# Side-chain changes at the interface of a nanobody with ribosomal protein uS15

The starting design was a 123-residue nanobody (VHH) that lay across a largely helical face of its target, the small ribosomal subunit protein uS15 from Alphaproteobacteria. Nothing here was measured; every structure and outcome is a computed prediction. Residues are numbered sequentially along each chain, without an antibody numbering scheme.

Target sequence: MSVTKERKSELIKEYKTTEQDNGGSAASQVAVLTERIRNLTEHMKNNHKDLHSRRGLTQMVNRRKKLLAYIKKNSVSEYEELIKKLGLRK

Starting nanobody: QVKLEESGGGSVQAGGSLRLSCAASGHTFSIYSMGWFRQVPGKEREGVARIGLPLEEIWYADSVRDRFTISQDNAKNTVYLQMNSLKLEDTAIYYCTLWDILSVEPDGEPLVWGQGTQVTVSS

Folding the sequences together gives this model.
């Protein structure tokens, strides 16, 4: 499941780390990935045999994991604020 | 609501083996991960093993690595914990656990807990 252009822009604005961040920061990418992951998970609740969606979900989850590890290594406080704001759990 | 039913606990001599099973109802394996925590008497619950999405990978606590094997049967929504080379310190209540897509750490707080099954290792 995709995220609309308008929704992606809203997430980039909300989670950007500098005014020059157009969606490239780790936090912005985690926010967009989390929305995509939620949307795909809702799709898969009724389509659990869809192997393409399952592979896509796995790839997005692994990318988010790597980005979160990078954020946590650089700033534990930023990591904790981000996961709280996104509704993620430790 | 997802419910977890454990089985396979019991008593065994040190060096022996046991296999725990846990069946999940209510949701498919493809959007959850499952695993095991244990509680040694007088201690806090600790993570043992985890398998599945969203994290994809298998994780083991260091204390059980190479002795325990977690596996899953997606067709039956069931995970197994094969416990080999059991030691006295493995004596604990073992809980089947489940995490959803919002959990970001492999040994983090589970969303759902089973009732627990006793494993007793004797000399």
């Amino acid at each position: 499941m995709s995220v609309t252009k308008e929704r992606k822009s809203e997430l980039i604005k909300e989670y950007k780390t500098t005014e020059q961040d157009n969606g490239g920061s780790a936090a912005s990418q985690v926010a967009v990935l989390t929305e995509r992951i939620r949307n795909l998970t809702e799709h898969m609740k009724n389509n659990h045999k869809d192997l393409h969606s399952r592979r896509g979900l796995t790839q997005m989850v692994n990318r988010r994991k790597k980005l979160l590890a990078y954020i946590k290594k650089n700033s534990v406080s930023e990591y904790e604020e981000l996961i709280k704001k996104l509704g993620l759990r430790k | 609501q997802v419910k977890l039913e454990e089985s396979g606990g019991g008593s065994v001599q040190a060096g022996g083996s046991l296999r725990l099973s846990c069946a999940a109802s209510g949701h498919t394996f493809s959007i959850y991960s499952m695993g095991w925590f244990r509680q040694v008497p007088g201690k806090e619950r600790e993570g043992v093993a985890r398998i599945g999405l969203p994290l994809e990978e298998i994780w083991y606590a260091d204390s059980v690595r190479d002795r325990f094997t977690i596996s899953q049967d997606n067709a039956k929504n069931t995970v197994y914990l094969q416990m080999n080379s059991l030691k006295l310190e493995d004596t604990a209540i073992y809980y089947c656990t489940l995490w959803d897509i919002l959990s970001v750490e492999p040994d983090g707080e589970p969303l759902v807990w089973g009732q627990g099954t006793q494993v007793t290792v004797s000399s």

In CDR1, T28 rested against target H48, and I31 against target T41, M44 and K45. In CDR2, P54 met target V61, while E57 formed a salt bridge with target K65. CDR3 supplied the rest. Its I101, L102 and V104 covered a stretch of the target that included I37, V61, L68 and L88, its D100 and E105 paired with target R89 and K72, and its backbone hydrogen-bonded to target R64, R89 and K90.

Each design below was made from the running best, initially this nanobody, and compared with it.

## 1. L53S

The L53S change in CDR2 was predicted to be inconsequential and was not kept. The leucine had only grazed target R54, L57 and T58, and the smaller, polar serine made no stable contact. Binder L55 gained contact with target T58 while I31 lost target T41, suggesting a minor rearrangement around a peripheral side chain.

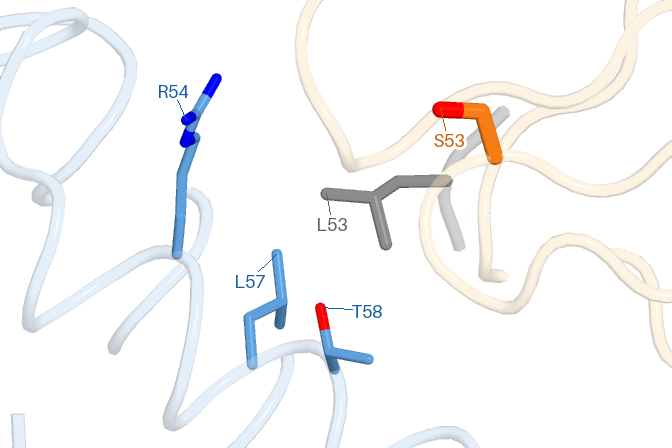
L53S beside target R54, L57 and T58, with the old side chain in gray, the new one in orange and target residues in blue. Each close-up shows one of several predicted models, with close polar atoms joined by dashes; some don't hold up in repeat predictions, and the text doesn't count them.

## 2. L102D

Predicted binding strength for the L102D variant was higher than for the running best. This CDR3 leucine had leaned against target R38 and L88. Aspartate retained the L88 contact and the backbone hydrogen bond to target R89, and added salt bridges with target R38 and R64. A carboxylate evidently suited the arginine-lined site better than a hydrocarbon did, and L102D was carried forward.

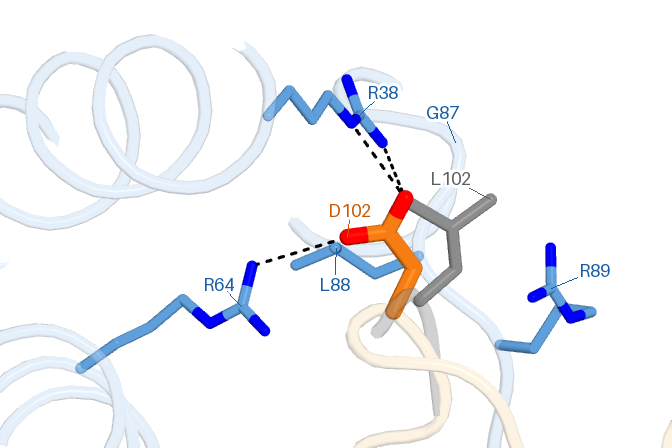
L102D with target R38, R64, G87, L88 and R89.

## 3. I101P/P106D

Here I101P/P106D, both in CDR3, raised predicted binding. Proline at 101 gave up the isoleucine's contacts with target I37 and V61 but preserved the backbone hydrogen bond to target R64. At 106, where proline had made no lasting contact, aspartate formed a salt bridge with target K65. Binder D102 meanwhile lost its bridge to R64. The new charge pair may have helped, as may a loop stiffened at 101, but the changes were not tested separately. Both entered the running best.

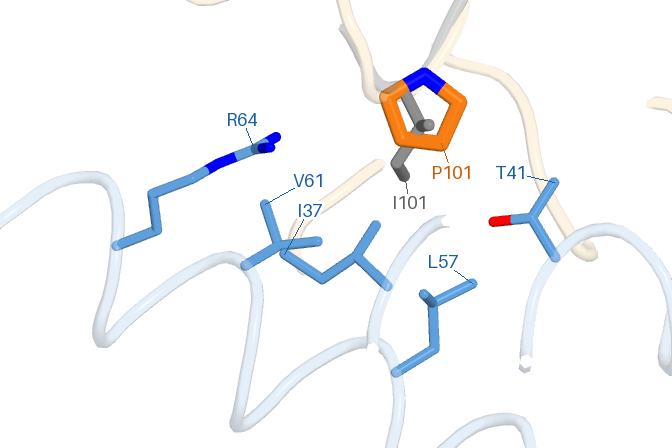
I101P with target I37, T41, L57, V61 and R64.

## 4. G108E

With G108E, predicted affinity diminished relative to the running best. The CDR3 glycine had scarcely reached target K90, whereas glutamate lay against target R89 and K90 and formed a salt bridge with R89. However, neighboring E109 lost its backbone hydrogen bond to K90. Glycine may permit a loop shape that this bond needs, and the added charge pair apparently did not compensate.

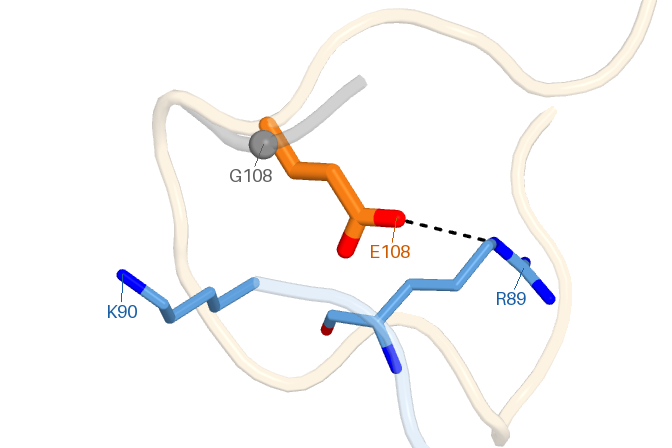
G108E with target R89 and K90.

## 5. I31E/D102F

The predicted effect of I31E/D102F on binding was strongly detrimental, and the pose shifted. I31 had nestled among target T41, M44, K45 and L57, a mostly uncharged patch with which glutamate kept no steady contact. Phenylalanine at 102 abandoned target R38, L88 and R89 for target I37, T41, L57 and V61, taking over the backbone hydrogen bond to target R64 from P101. Binder R50 also came near the like-charged target K65. Two anchoring sites were disturbed at once, so neither change could be blamed alone.

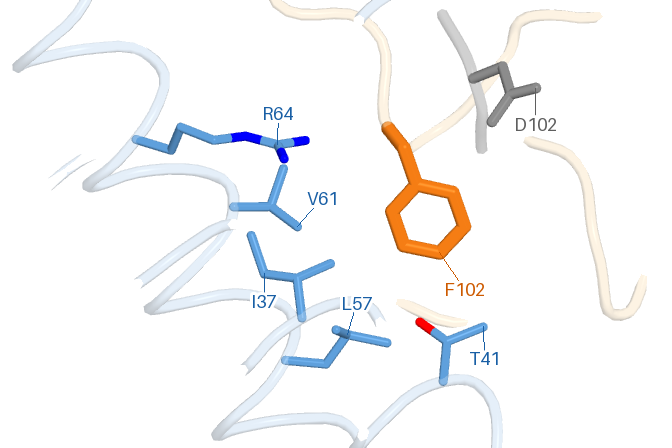
D102F with target I37, T41, L57, V61 and R64, the old binder laid onto the new pose.

## 6. E105Y

The E105Y variant was predicted to be severely weakened. In CDR3, the glutamate had formed a salt bridge with target K72, hydrogen-bonded to target Y79 and rested against target K90. Tyrosine did none of this and merely brushed target K65. Binder V104 also lost target L68, and L53 lost target L57. The bulky, neutral ring seemed unable to replace a carboxylate serving both a lysine and a hydroxyl group.

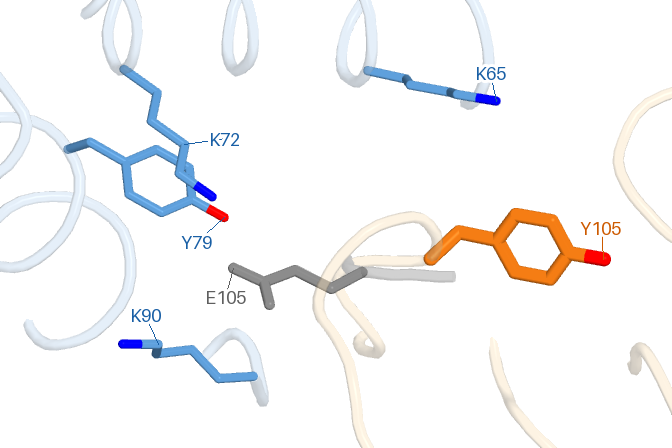
E105Y with target K65, K72, Y79 and K90.

## 7. D102L

Modelled binding strength for the D102L reversion was lower than for the running best. Leucine kept the contact with target L88 and the backbone bond to target R89, but could only lie against target R38, with which aspartate had paired. This agreed with design 2 and suggested that the R38 salt bridge was valuable even without the one to R64. D102 stayed.

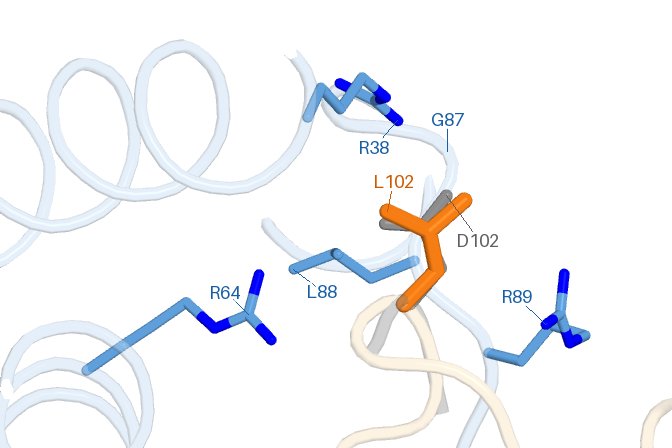
D102L with target R38, R64, G87, L88 and R89.

## 8. I31V

Here I31V kept predicted binding steady, and the running best stood. The shorter valine still reached target T41, M44 and L57, although it lost target K45. Retaining a hydrophobic group on this patch was apparently enough to absorb a small loss of volume.

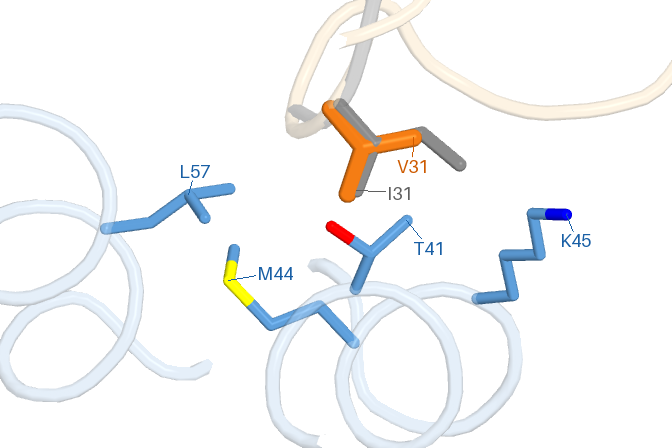
I31V with target T41, M44, K45 and L57.

## 9. L111I

With L111I, predicted affinity was retained, and the change was not adopted. Both isomers sat at the fringe of CDR3's contact with target R89, so moving the side-chain branch altered little locally. Binder P54 lost its contact with target V61 at no evident cost.

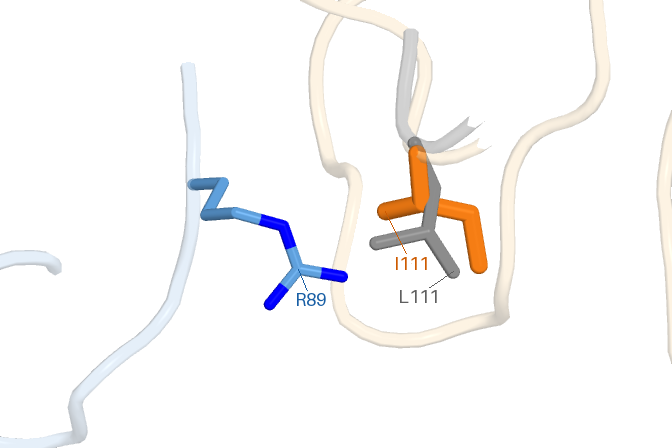
L111I beside target R89.

## 10. H27F

The computed effect of H27F on binding was neutral. In the running best, this CDR1 histidine lay against target H48. Phenylalanine found no persistent partner, and binder L53 slipped off target L57. These contacts appeared dispensable, though histidine remained in place.

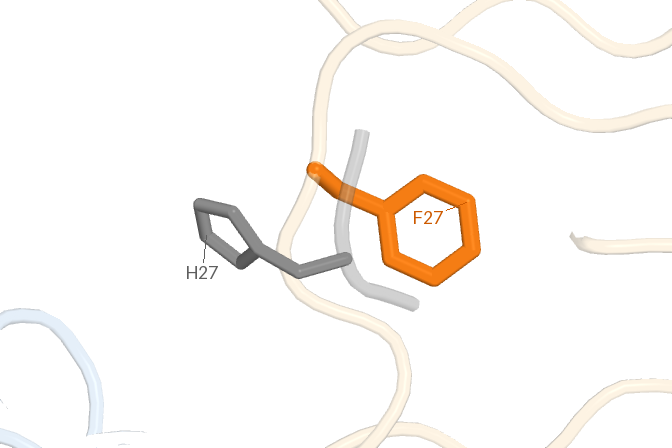
H27F, with the old binder laid onto the new pose and no target residue close enough to be drawn.

## 11. L55P

The L55P variant was predicted to make little difference and was set aside. The CDR2 leucine had rested on target T58, which proline only skimmed. Neither the reduced contact nor the more constrained backbone seemed to matter much here.

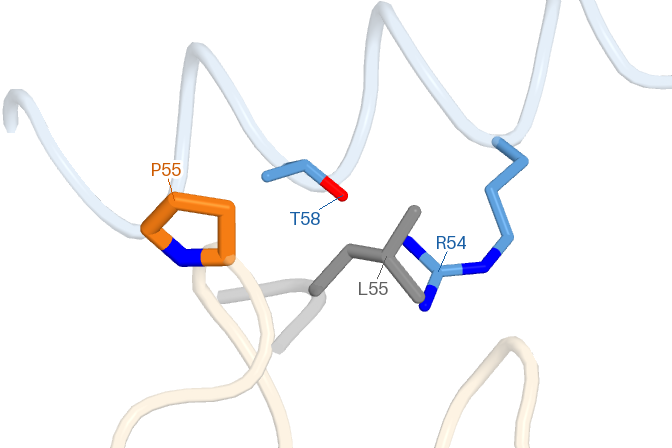
L55P with target R54 and T58.

## 12. Y32F/D100G

Expected binding strength for Y32F/D100G fell below that of the running best. In CDR1, tyrosine had been marginally in touch with target K45, while phenylalanine settled against target T58 and V61. In CDR3, glycine removed the salt bridge between D100 and target R89. Binder E109 and L111 made new contacts with R89, but I31 lost target T41. The missing charge pair was a plausible cause, although Y32F could also have contributed.

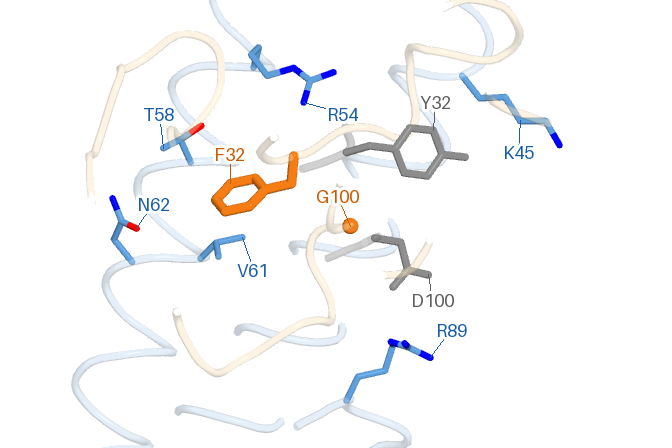
Y32F/D100G with target K45, R54, T58, V61, N62 and R89.

## 13. S30D

Here S30D left predicted binding essentially unchanged and was not retained. The CDR1 serine had been loosely adjacent to target M44, H48, R54 and L57. Aspartate added a glancing approach to target K49 but formed no salt bridge. Mere proximity to basic residues seemed insufficient to make an acid useful.

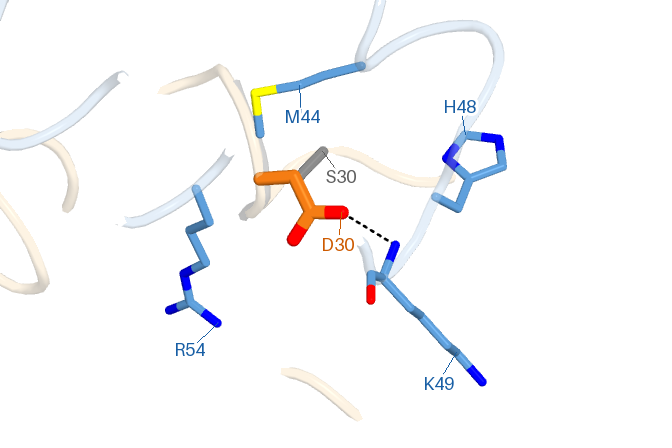
S30D with target M44, H48, K49 and R54.

## 14. D100F/L111K

With D100F/L111K, predicted affinity diminished sharply, and the complex could not be modelled with confidence. No new contacts could therefore be assigned. Previously, D100 had paired with target R89, and L111 had just reached the same arginine. Removing the acid while placing a positive charge nearby could have made CDR3 a poor match for this basic segment, but that remained conjecture.

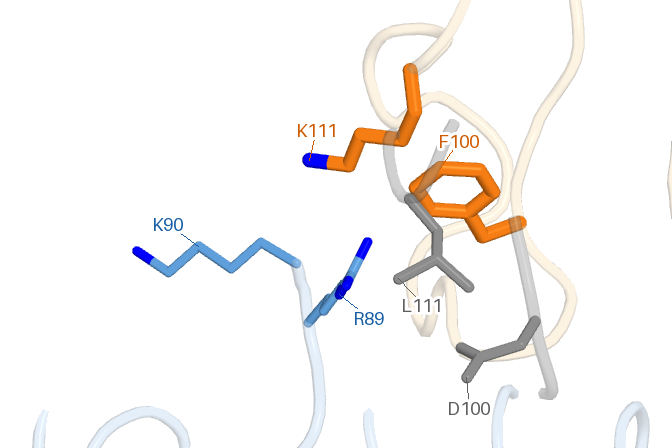
D100F/L111K with target R89 and K90.

## 15. L55D/V104W

The modelled effect of L55D/V104W on binding was highly detrimental. Aspartate at 55 still lay against target T58. Valine at 104 had fitted between target L68 and L88. Tryptophan kept L68 and the backbone bond to target R89, reached target K65 and Y79, and hydrogen-bonded to Y79, but lost L88. The contacts did not readily explain so large a decline. The indole may have been too bulky, or the new charge at 55 poorly accommodated.

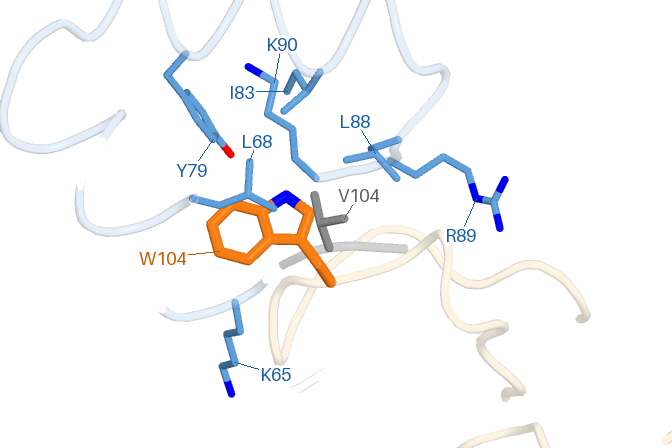
V104W with target K65, L68, Y79, I83, L88, R89 and K90.

## 16. I31F

The I31F variant was predicted to be beneficial. Phenylalanine met the same target residues as isoleucine: T41, M44, K45 and L57. Binder F29 gained contact with K45, and P54 moved from target V61 to T58. The broader ring probably covered the patch more fully, which valine could not have done, and the neighboring adjustments may have helped. I31F joined the running best.

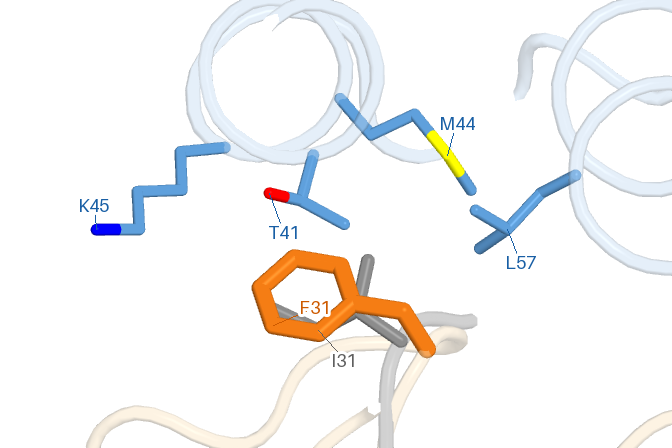
I31F with target T41, M44, K45 and L57.

## 17. F31W/L55V

Predicted binding strength for F31W/L55V was below that of the running best. Tryptophan held target T41, M44 and K45 but lost target L57, and binder F29 lost K45. Valine at 55 made firmer contact with target R54 and T58 than leucine had, and binder S103 gained a hydrogen bond to target R89. The larger ring may have outgrown its patch, though its effect was not isolated from that of L55V.

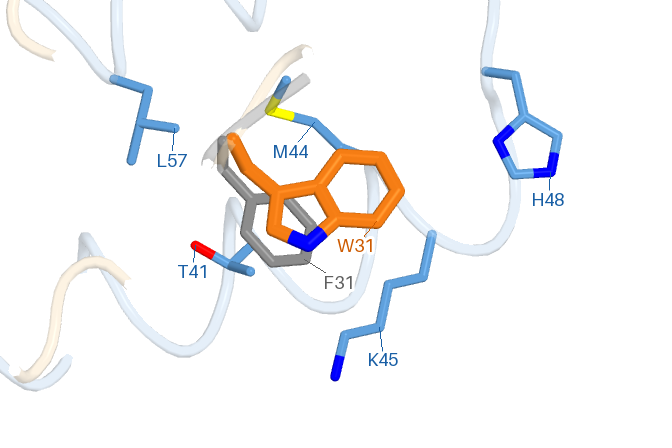
F31W with target T41, M44, K45, H48 and L57.

## 18. P54W

Here P54W lowered predicted binding. The CDR2 proline had sat against target T58 and N62, and tryptophan left both for target R54. Binder L55 gained contact with T58, and E105 with target Y79, without offsetting the loss. The compact proline presumably fitted the helix surface better or helped to shape the loop.

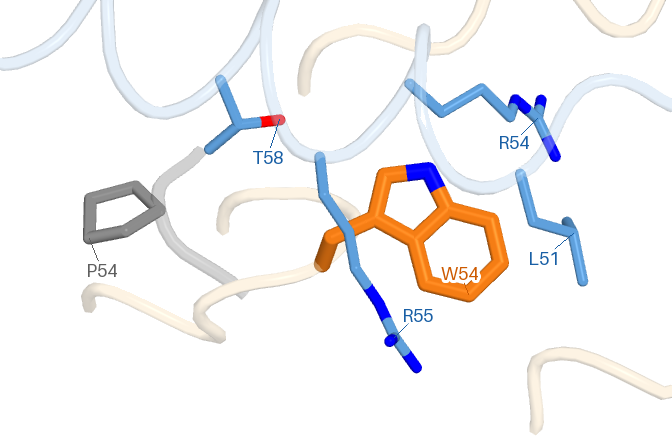
P54W with target L51, R54, R55 and T58, the old binder laid onto the new pose.

## The final design and the preferences of uS15

Design 16, carrying I31F/I101P/L102D/P106D, was the best overall. It was predicted to bind far better than the starting nanobody, with a confidently modelled interface.

Final sequence: QVKLEESGGGSVQAGGSLRLSCAASGHTFSFYSMGWFRQVPGKEREGVARIGLPLEEIWYADSVRDRFTISQDNAKNTVYLQMNSLKLEDTAIYYCTLWDPDSVEDDGEPLVWGQGTQVTVSS

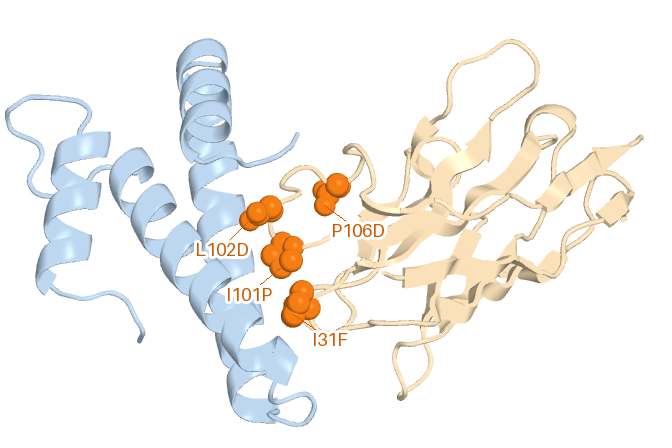
The whole final complex, with the target in pale blue, the binder in pale orange and side chains that differ from the start as orange spheres.

The predictions favored an acidic CDR3 whose carboxylates each had a definite partner. The clearest cases were binder D102 with target R38, and binder E105 with target K72 and Y79. Binder D100 with target R89 and binder D106 with target K65 fitted the pattern, but were changed only alongside other positions. Backbone hydrogen bonds from binder P101, D102, V104 and E109 to target R64, R89 and K90 accompanied these pairs, and glycine was preferable to glutamate at binder position 108.

The favored nonpolar contacts were phenylalanine at binder position 31, on target T41, M44, K45 and L57, proline at 54, on target T58 and N62, and, less certainly, valine at 104, between target L68 and L88. Binder positions 27, 30, 53, 55 and 111 tolerated the single changes tried without gain. The predictions argued against removing paired acids, adding charge at the expense of backbone hydrogen bonds, and introducing tryptophan at 54 or, more tentatively, at 31 and 104.